# A minibinder against a MarR family regulator

The surface covered by this binder consisted of β-strands bearing two phenylalanines, a glycine-rich loop beside them, and parts of the flanking helices. It belonged to a MarR family winged helix-turn-helix transcriptional regulator from *Ferrovibrio* sp. All structures and binding outcomes here were computed rather than measured.

Target sequence: MKADLALLLKQAERLIDTQLVSVLREDDLSAEEWRVLHILSDGTGRSMSELAAEAVFNLPALSKLVDRLVSRALLFRAPDQADRRKVLVFVSDRGLSLHRRLKPDVEASSEAFLANVSHNRMEQLIRLLNGFIRDTRPSRSDRT

Starting binder, 86 residues: MKKDDWREVDAVLVTLDGESYLVVVQVDKDKKVTVDVIKYSKNGSPKRKRAKGLTVDYEIKDGILKLRLTSKSGKSVDATVKLDLR

Computed backbone of the complex, before any changes:
């Protein structure tokens, strides 16, 4: 059952990403780039390790992705005040404008993609997935 | 860095109303400029946030960007950034 669950989740993610590609194509964004832009759209800076964890992405691939978005002025880097050796990644004003323009199209495409799934069932699925993630997350305070 | 890409020119730290801000300037090959401002936490919070409630005005003359940040209280601070324009 656990092995079947992992494959099922990979299949679901791939289907979701496929519908995003068509929406994002005119702006030359991948589904992963959109996800990073969306995470950063709250205006909070993230370290690379924090962003990798939130985006569920390996650090080397994320670094290349962030470099590309920085070269487009959609993101920028700034030092962390608490530890100046650390660099934080932020969305720029240009990145926020792009995110605001695309978000309705992404949401509409997502809604059309899920047309065969009731709204209530989708809410239930999300709630169950969040609970699963919470219940299976290893405890960080193993030592206390 | 790729051609036609934006690049970071400078980041300037300023103080306004007792708060610290970092002003980040980027420019493309056509001399188009973006200015982004982040607010530093006074107590060293692990995350910084983009500044809110500020007005940013700037002008470019002779390769120099002059900017003014204005707070909600109406107080302002000026800064200059030398652009590396070719």
């Amino acid at each position: 059952m656990k092995a079947d669950l992992a494959l099922l989740l990979k299949q679901a993610e791939r289907l979701i990403d496929t519908q995003l590609v068509s929406v994002l194509r005119e702006d030359d964004l991948s589904a992963e780039e959109w996800r990073v832009l969306h995470i950063l759209s709250d205006g909070t800076g993230r370290s690379m390790s924090e962003l990798a964890a939130e985006a569920v992405f390996n650090l080397p691939a994320l670094s290349k992705l962030v470099d590309r978005l920085v070269s487009r002025a959609l993101l920028f880097r700034a030092p962390d005040q608490a530890d100046r050796r650390k660099v934080l990644v932020f969305v720029s004003d240009r990145g926020l404008s792009l995110h605001r323009r695309l978000k309705p199209d992404v949401e509409a495409s997502s809604e059309a993609f899920l047309a065969n799934v009731s709204h209530n069932r989708m809410e239930q699925l999300i709630r169950l997935l969040n609970g699963f993630i919470r219940d299976t997350r290893p405890s960080r305070s193993d030592r206390t | 860095m790729k051609k036609d890409d934006w690049r970071e020119v400078d980041a300037v730290l300023v103080t306004l109303d007792g708060e610290s801000y970092l002003v980040v300037v980027q420019v493309d090959k056509d001399k188009k400029v973006t200015v982004d401002v982040i607010k530093y936490s006074k107590n060293g919070s692990p995350k910084r946030k983009r500044a809110k409630g500020l007005t940013v005005d700037y002008e470019i003359k002779d390769g120099i960007l002059k900017l003014r940040l204005t707070s909600k209280s109406g107080k302002s601070v000026d800064a200059t950034v030398k652009l590396d324009l070719r």

Each mutant was built on, and compared with, the current lead, meaning the best design so far. Residues belong to the binder unless assigned to the target.

## The binder's strands and adjoining loop

The first mutant combined W6D, Y40L and K47H. W6 had lain against target R72, A73 and R94, sharing a backbone hydrogen bond with target S71; Y40 had met target Q81, and K47 target T44. Under these substitutions, predicted affinity fell sharply. No reliable complex emerged, perhaps because two aromatic contacts were removed together.

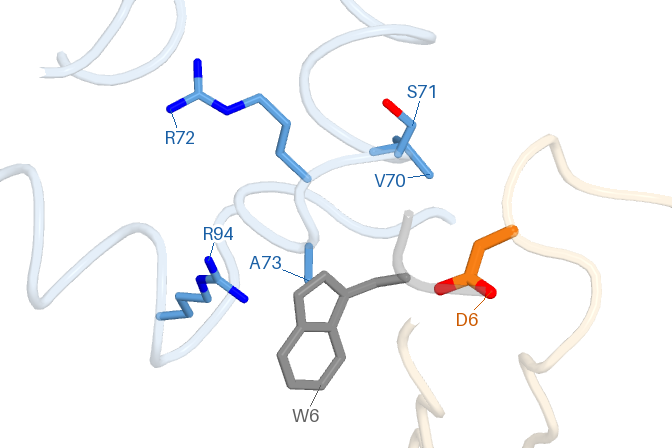
W6D laid onto the earlier pose near target S71, R72, A73 and R94, with the old side chain gray, the new orange and target residues blue. Throughout, dashed lines are the polar contacts of just the one model drawn; the discussion ignores those that don't recur across predictions.

Next came D5T, D36M and Y40N. D5 had grazed target S71, while D36 had rested on target F76 and S92 and hydrogen-bonded to the target's D93 backbone. This binder was predicted to engage far less tightly than the current lead. Its placement was uncertain; methionine's inability to replace that hydrogen bond may have contributed.

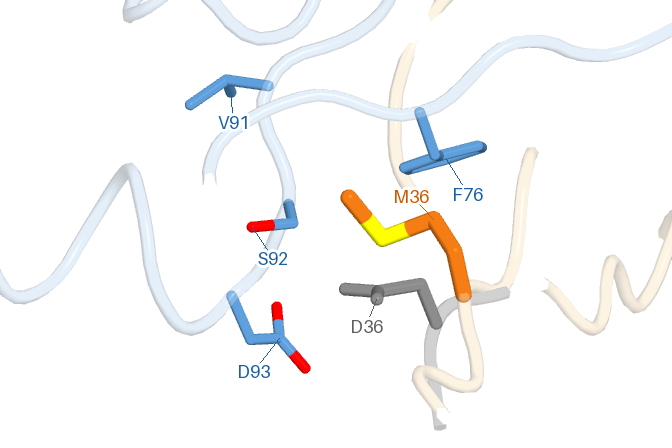
D36M beside target F76, S92 and D93.

In D28L, R48P and Y58L, only R48 had made steady contact, touching target D80, Q81, L88 and F90, with a salt bridge to the aspartate. In terms of predicted binding, this was a large improvement, and the mutant became the current lead. P48 kept the backbone hydrogen bond to target G45 and the contacts with target L88 and F90. L28 reached target A73 and R94, and K47 gained a salt bridge to target E50, although W6 lost its backbone bond. Proline may have stiffened the loop in a suitable shape, but its effect was not isolated.

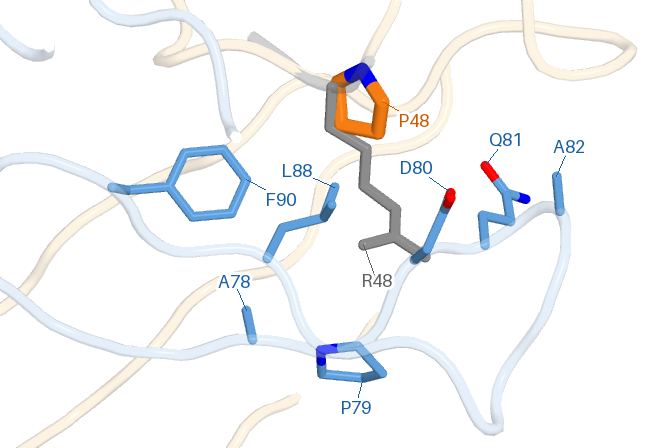
R48P beside target D80, Q81, L88 and F90.

S20R, T34F and S41D replaced a threonine lying against target R94 and two serines brushing target Q81. As for modelled binding, it was about unchanged, so the current lead stayed. F34 added target A73 and the D41 backbone hydrogen-bonded to target Q81, without evident net benefit.

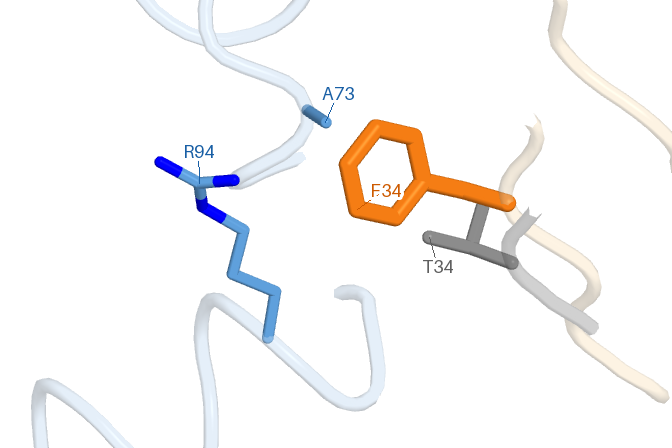
T34F beside target A73 and R94.

## Around target F76 and F90

L22T, L28F and I38T altered three strand positions. L22 had skimmed target A78 and P79, L28 had met target A73 and R94, and I38 had covered target F76 and F90. With these substitutions, computed affinity went down. The binder shifted, F28 exchanged target R94 for target S71, and Y40 lost a hydrogen bond to the target's P79 backbone. T38 still reached both phenylalanines, but a smaller, polar side chain probably suited them less well.

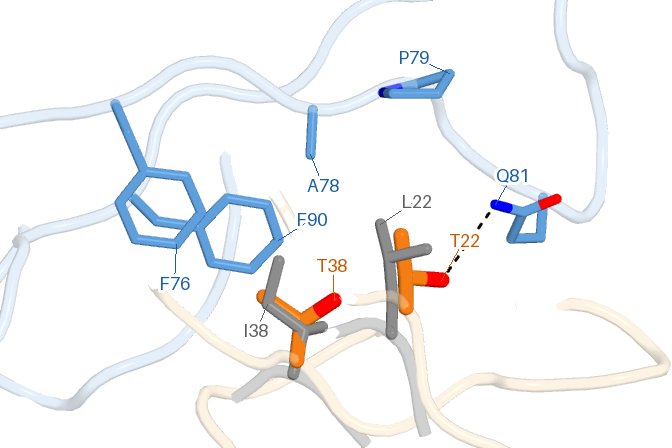
I38T and L22T near target F76, P79, Q81 and F90.

M1L, I38M and K47S changed the noncontacting first residue, the same isoleucine, and the lysine paired with target E50. The resulting binder was expected to hold far less tightly than the current lead. No dependable pose was found. Serine could not keep the salt bridge, and flexible methionine may have fitted the aromatic patch poorly.

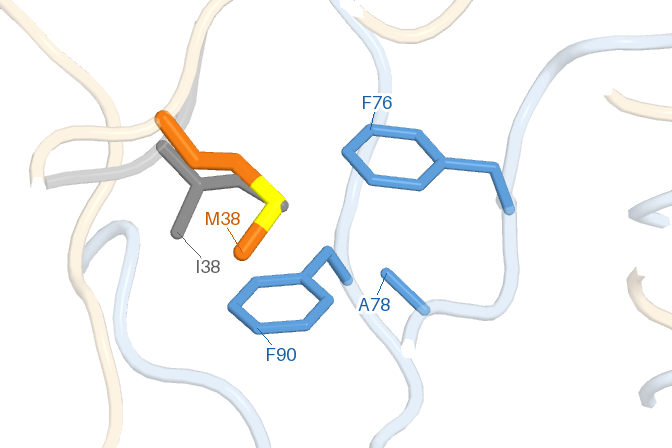
I38M beside target F76, A78 and F90.

S20Q, I38Y and K49H again replaced the isoleucine, along with light contacts from S20 to target Q81 and from K49 to target G43–G45 and F90. For predicted binding, this was a large step backward. The binder adopted a different pose, with Q20 hydrogen-bonded to target Q81 and H49 disengaged. Y38 lay on target F76, S92 and D93, away from target F90, suggesting that tyrosine was too bulky for the original arrangement.

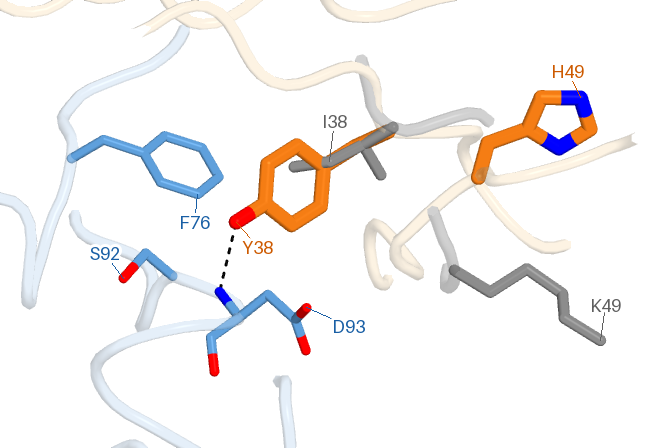
I38Y and K49H near target F76, S92 and D93, with the old binder laid onto the new pose.

D5L and D10E, both at noncontacting positions, accompanied P48R, which removed the proline from target L88 and F90. This combination bound far more loosely in the model. The pose shifted, R48 only grazed target G43, T44 and F90, and both its backbone bond and the K47 salt bridge were lost. This supported the idea that proline organized the loop.

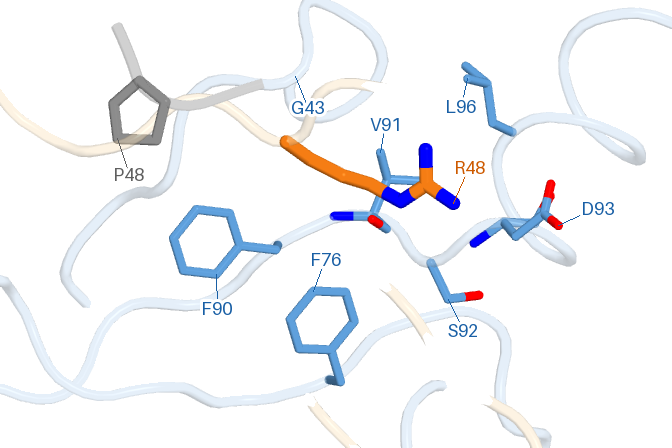
P48R near target G43, F76 and F90, with the old binder laid onto the new pose.

## Target D93, R94 and the glycine-rich loop

Before L28Q, T34V and G44L, both L28 and T34 had leaned on target R94, L28 also on target A73, and G44 had brushed target A82. Under these substitutions, predicted affinity dropped steeply. The binder moved, and although V34 retained target R94, neither Q28 nor L44 made steady contact. Losing leucine's nonpolar contact was one plausible cause.

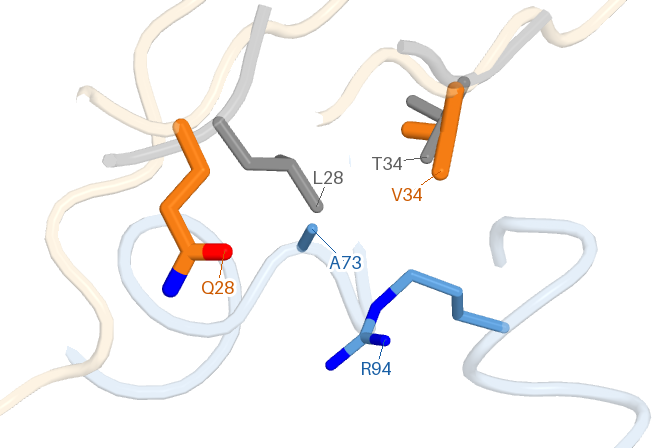
T34V and L28Q beside target A73 and R94.

D36E, K47E and R50Y involved three polar links: D36 to the target's D93 backbone, K47 to target E50, and R50 to the target's D93 side chain. R50 had also hydrogen-bonded to the backbones of target G43 and V91. The binder bearing them was predicted to engage much less tightly than the current lead. It could not be placed reliably; repulsion between E47 and target E50 was one possible reason.

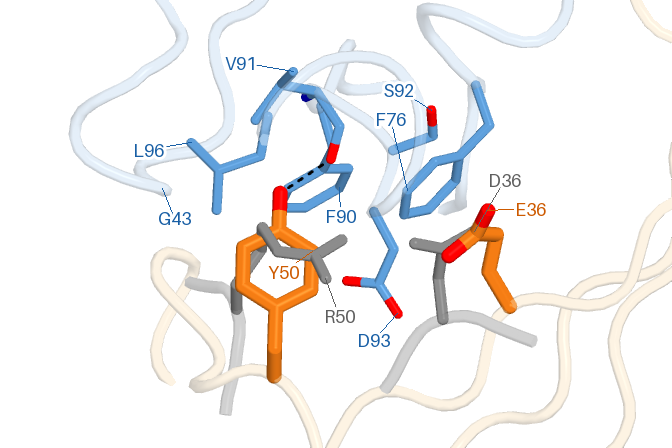
R50Y and D36E near target G43, F76, V91 and D93.

T34F, K42A and R50L replaced the threonine on target R94, a noncontacting lysine, and that same arginine. In terms of computed binding, this was an improvement, and all three were carried into the new current lead. L50 gave up the salt bridge but kept the backbone bond to target G43 and added target F76. F34 covered target A73 and R94, A42 skimmed target Q81, and K49 settled against target G43 and T44. Since an earlier mutant containing T34F had brought no gain, nonpolar packing by L50 was a likely, though unproven, contributor.

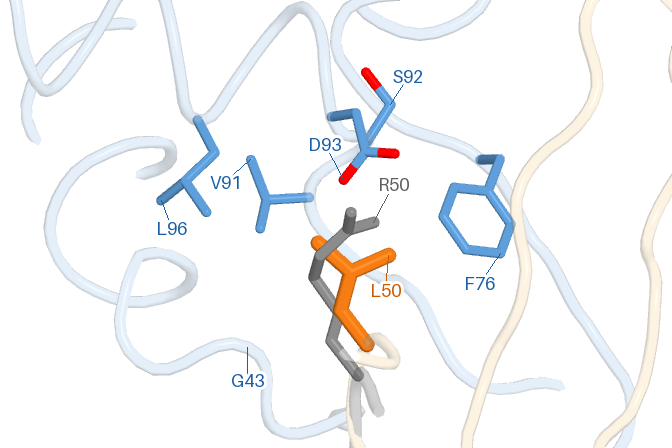
R50L beside target G43, F76, V91 and D93.

## Outlying positions and the sheet face

D10E, E19K and K52R changed residues without steady target contacts. As for predicted affinity, it matched that of the current lead, which was retained. R52 approached the similarly charged target R100 with no apparent net cost.

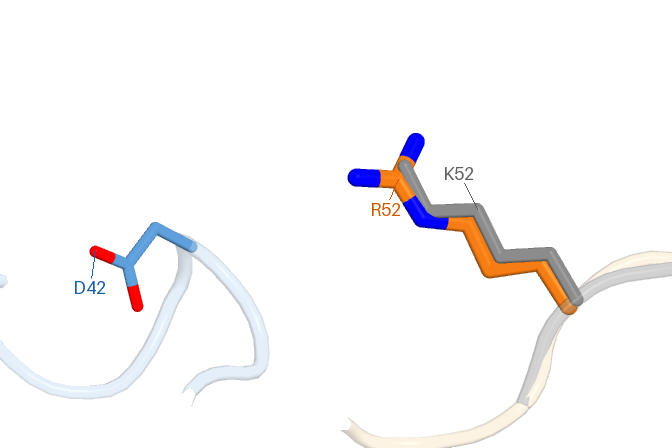
K52R with target D42.

V24Y, K47V and K49E replaced the valine on target F76 and both lysines along target T44. With these substitutions, modelled affinity went far down. No credible pose remained. Tyrosine may have crowded the phenylalanine, while the loop lost positive charge and its partner for target E50.

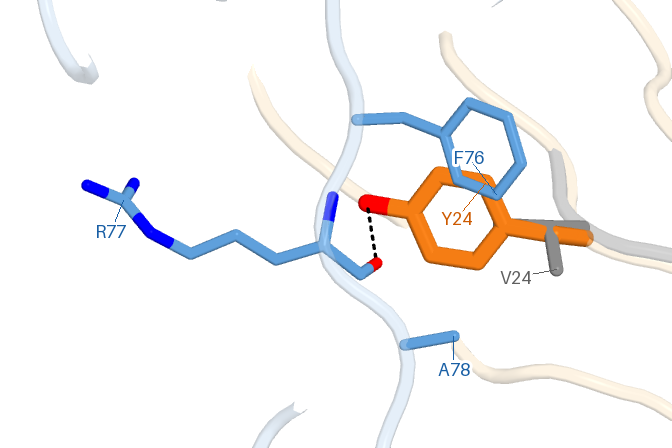
V24Y beside target F76, R77 and A78.

S20R, K72E and R86N affected positions with no lasting hold on the target. This binder was expected to engage about as tightly as the current lead, and was not kept. Only R20 reached the target, grazing its Q81.

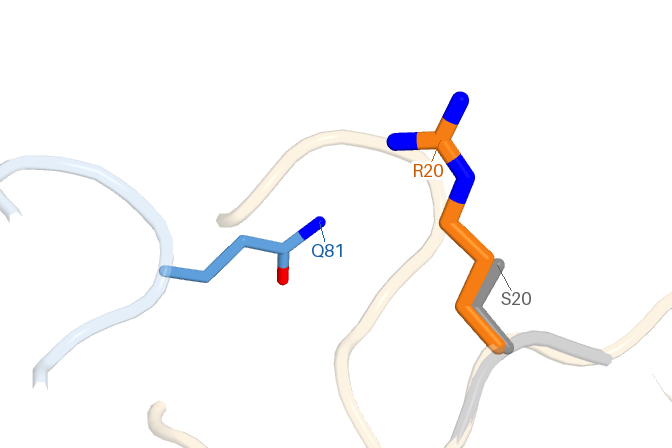
S20R beside target Q81.

## The patch by target G43, and the periphery

L28G, K49M and L50Y followed. L28 had by then only skimmed target V70, S71 and A73; K49 had rested on target G43 and T44, and L50 on target G43, F76 and V91. In predicted binding, the mutant was a step backward. G28 lost contact and M49 touched only lightly. Y50 hydrogen-bonded to target D93 but left target F76, so reduced packing at any of the three could have been responsible.

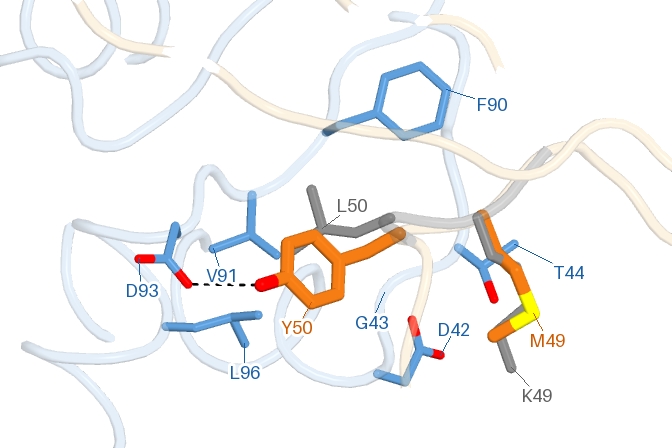
L50Y and K49M near target G43, T44, D93 and L96.

R7K, S20R and K32E altered strand residues lacking stable target contacts. This mutant was computed to bind much like the current lead, which stayed. R20 again brushed target Q81, and the others remained clear, consistent with a tolerant periphery.

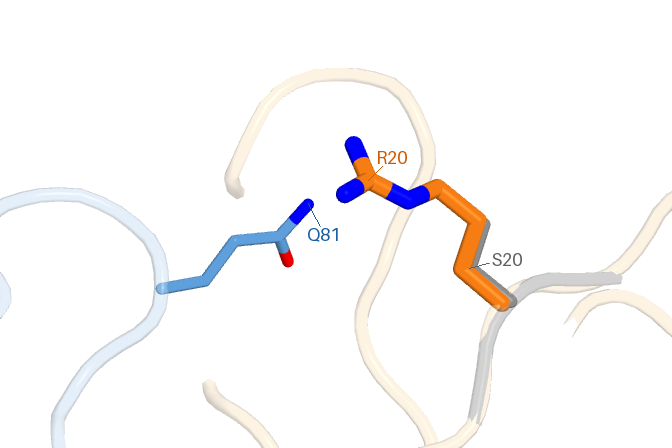
S20R with target Q81.

In E8K, L22M and L50H, E8 had grazed target R77, L22 had met target P79, and L50 had lain against target G43, F76 and V91. Under these substitutions, predicted affinity declined. K8 lost contact, whereas M22 kept it. H50 retained target F76, left target V91 and hydrogen-bonded to target D93. As with arginine and tyrosine, a polar link to that aspartate seemed less useful than leucine's fit, though the accompanying substitutions left doubt.

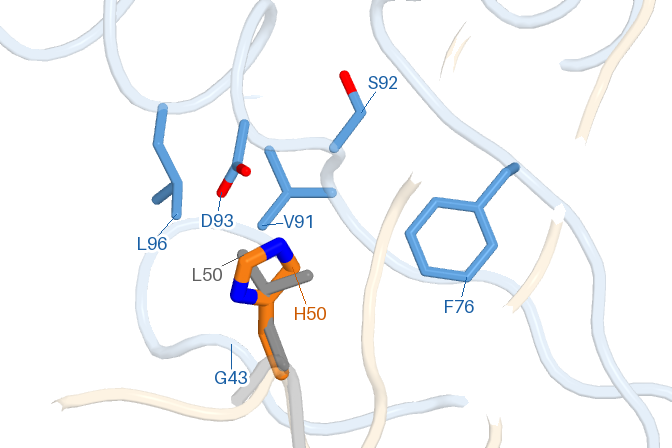
L50H beside target F76, V91, D93 and L96.

## The interface as a whole

The best design carried D28L, T34F, K42A, R48P, R50L and Y58L. It was predicted to bind far better than the starting binder, through a confidently modelled interface.

Final sequence: MKKDDWREVDAVLVTLDGESYLVVVQVLKDKKVFVDVIKYSANGSPKPKLAKGLTVDLEIKDGILKLRLTSKSGKSVDATVKLDLR

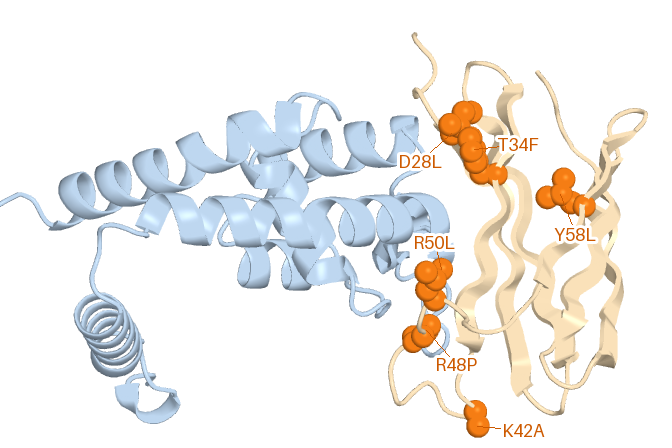
The final complex, with the target pale blue, the binder pale orange and side chains that differ from the start as orange spheres.

The predictions favored compact nonpolar side chains over target F76, L88 and F90, supplied by V24, I38, P48 and L50. The last two also fastened their loop to target G45 and G43 through backbone hydrogen bonds. Around this center, the preferred design kept D36 against target D93 and R94, and a positive K47 opposite target E50. Aromatic W6, F34 and Y40 lined the edges, with a nonpolar L28 nearby.

Several outlying positions tolerated changes of charge. Because substitutions came in groups, individual warnings remained inferences, but the predictions disfavored mutants that put tyrosine at 24, replaced I38 or D36, removed the charge at 47, restored arginine at 48, or exchanged L50 for a polar aromatic residue.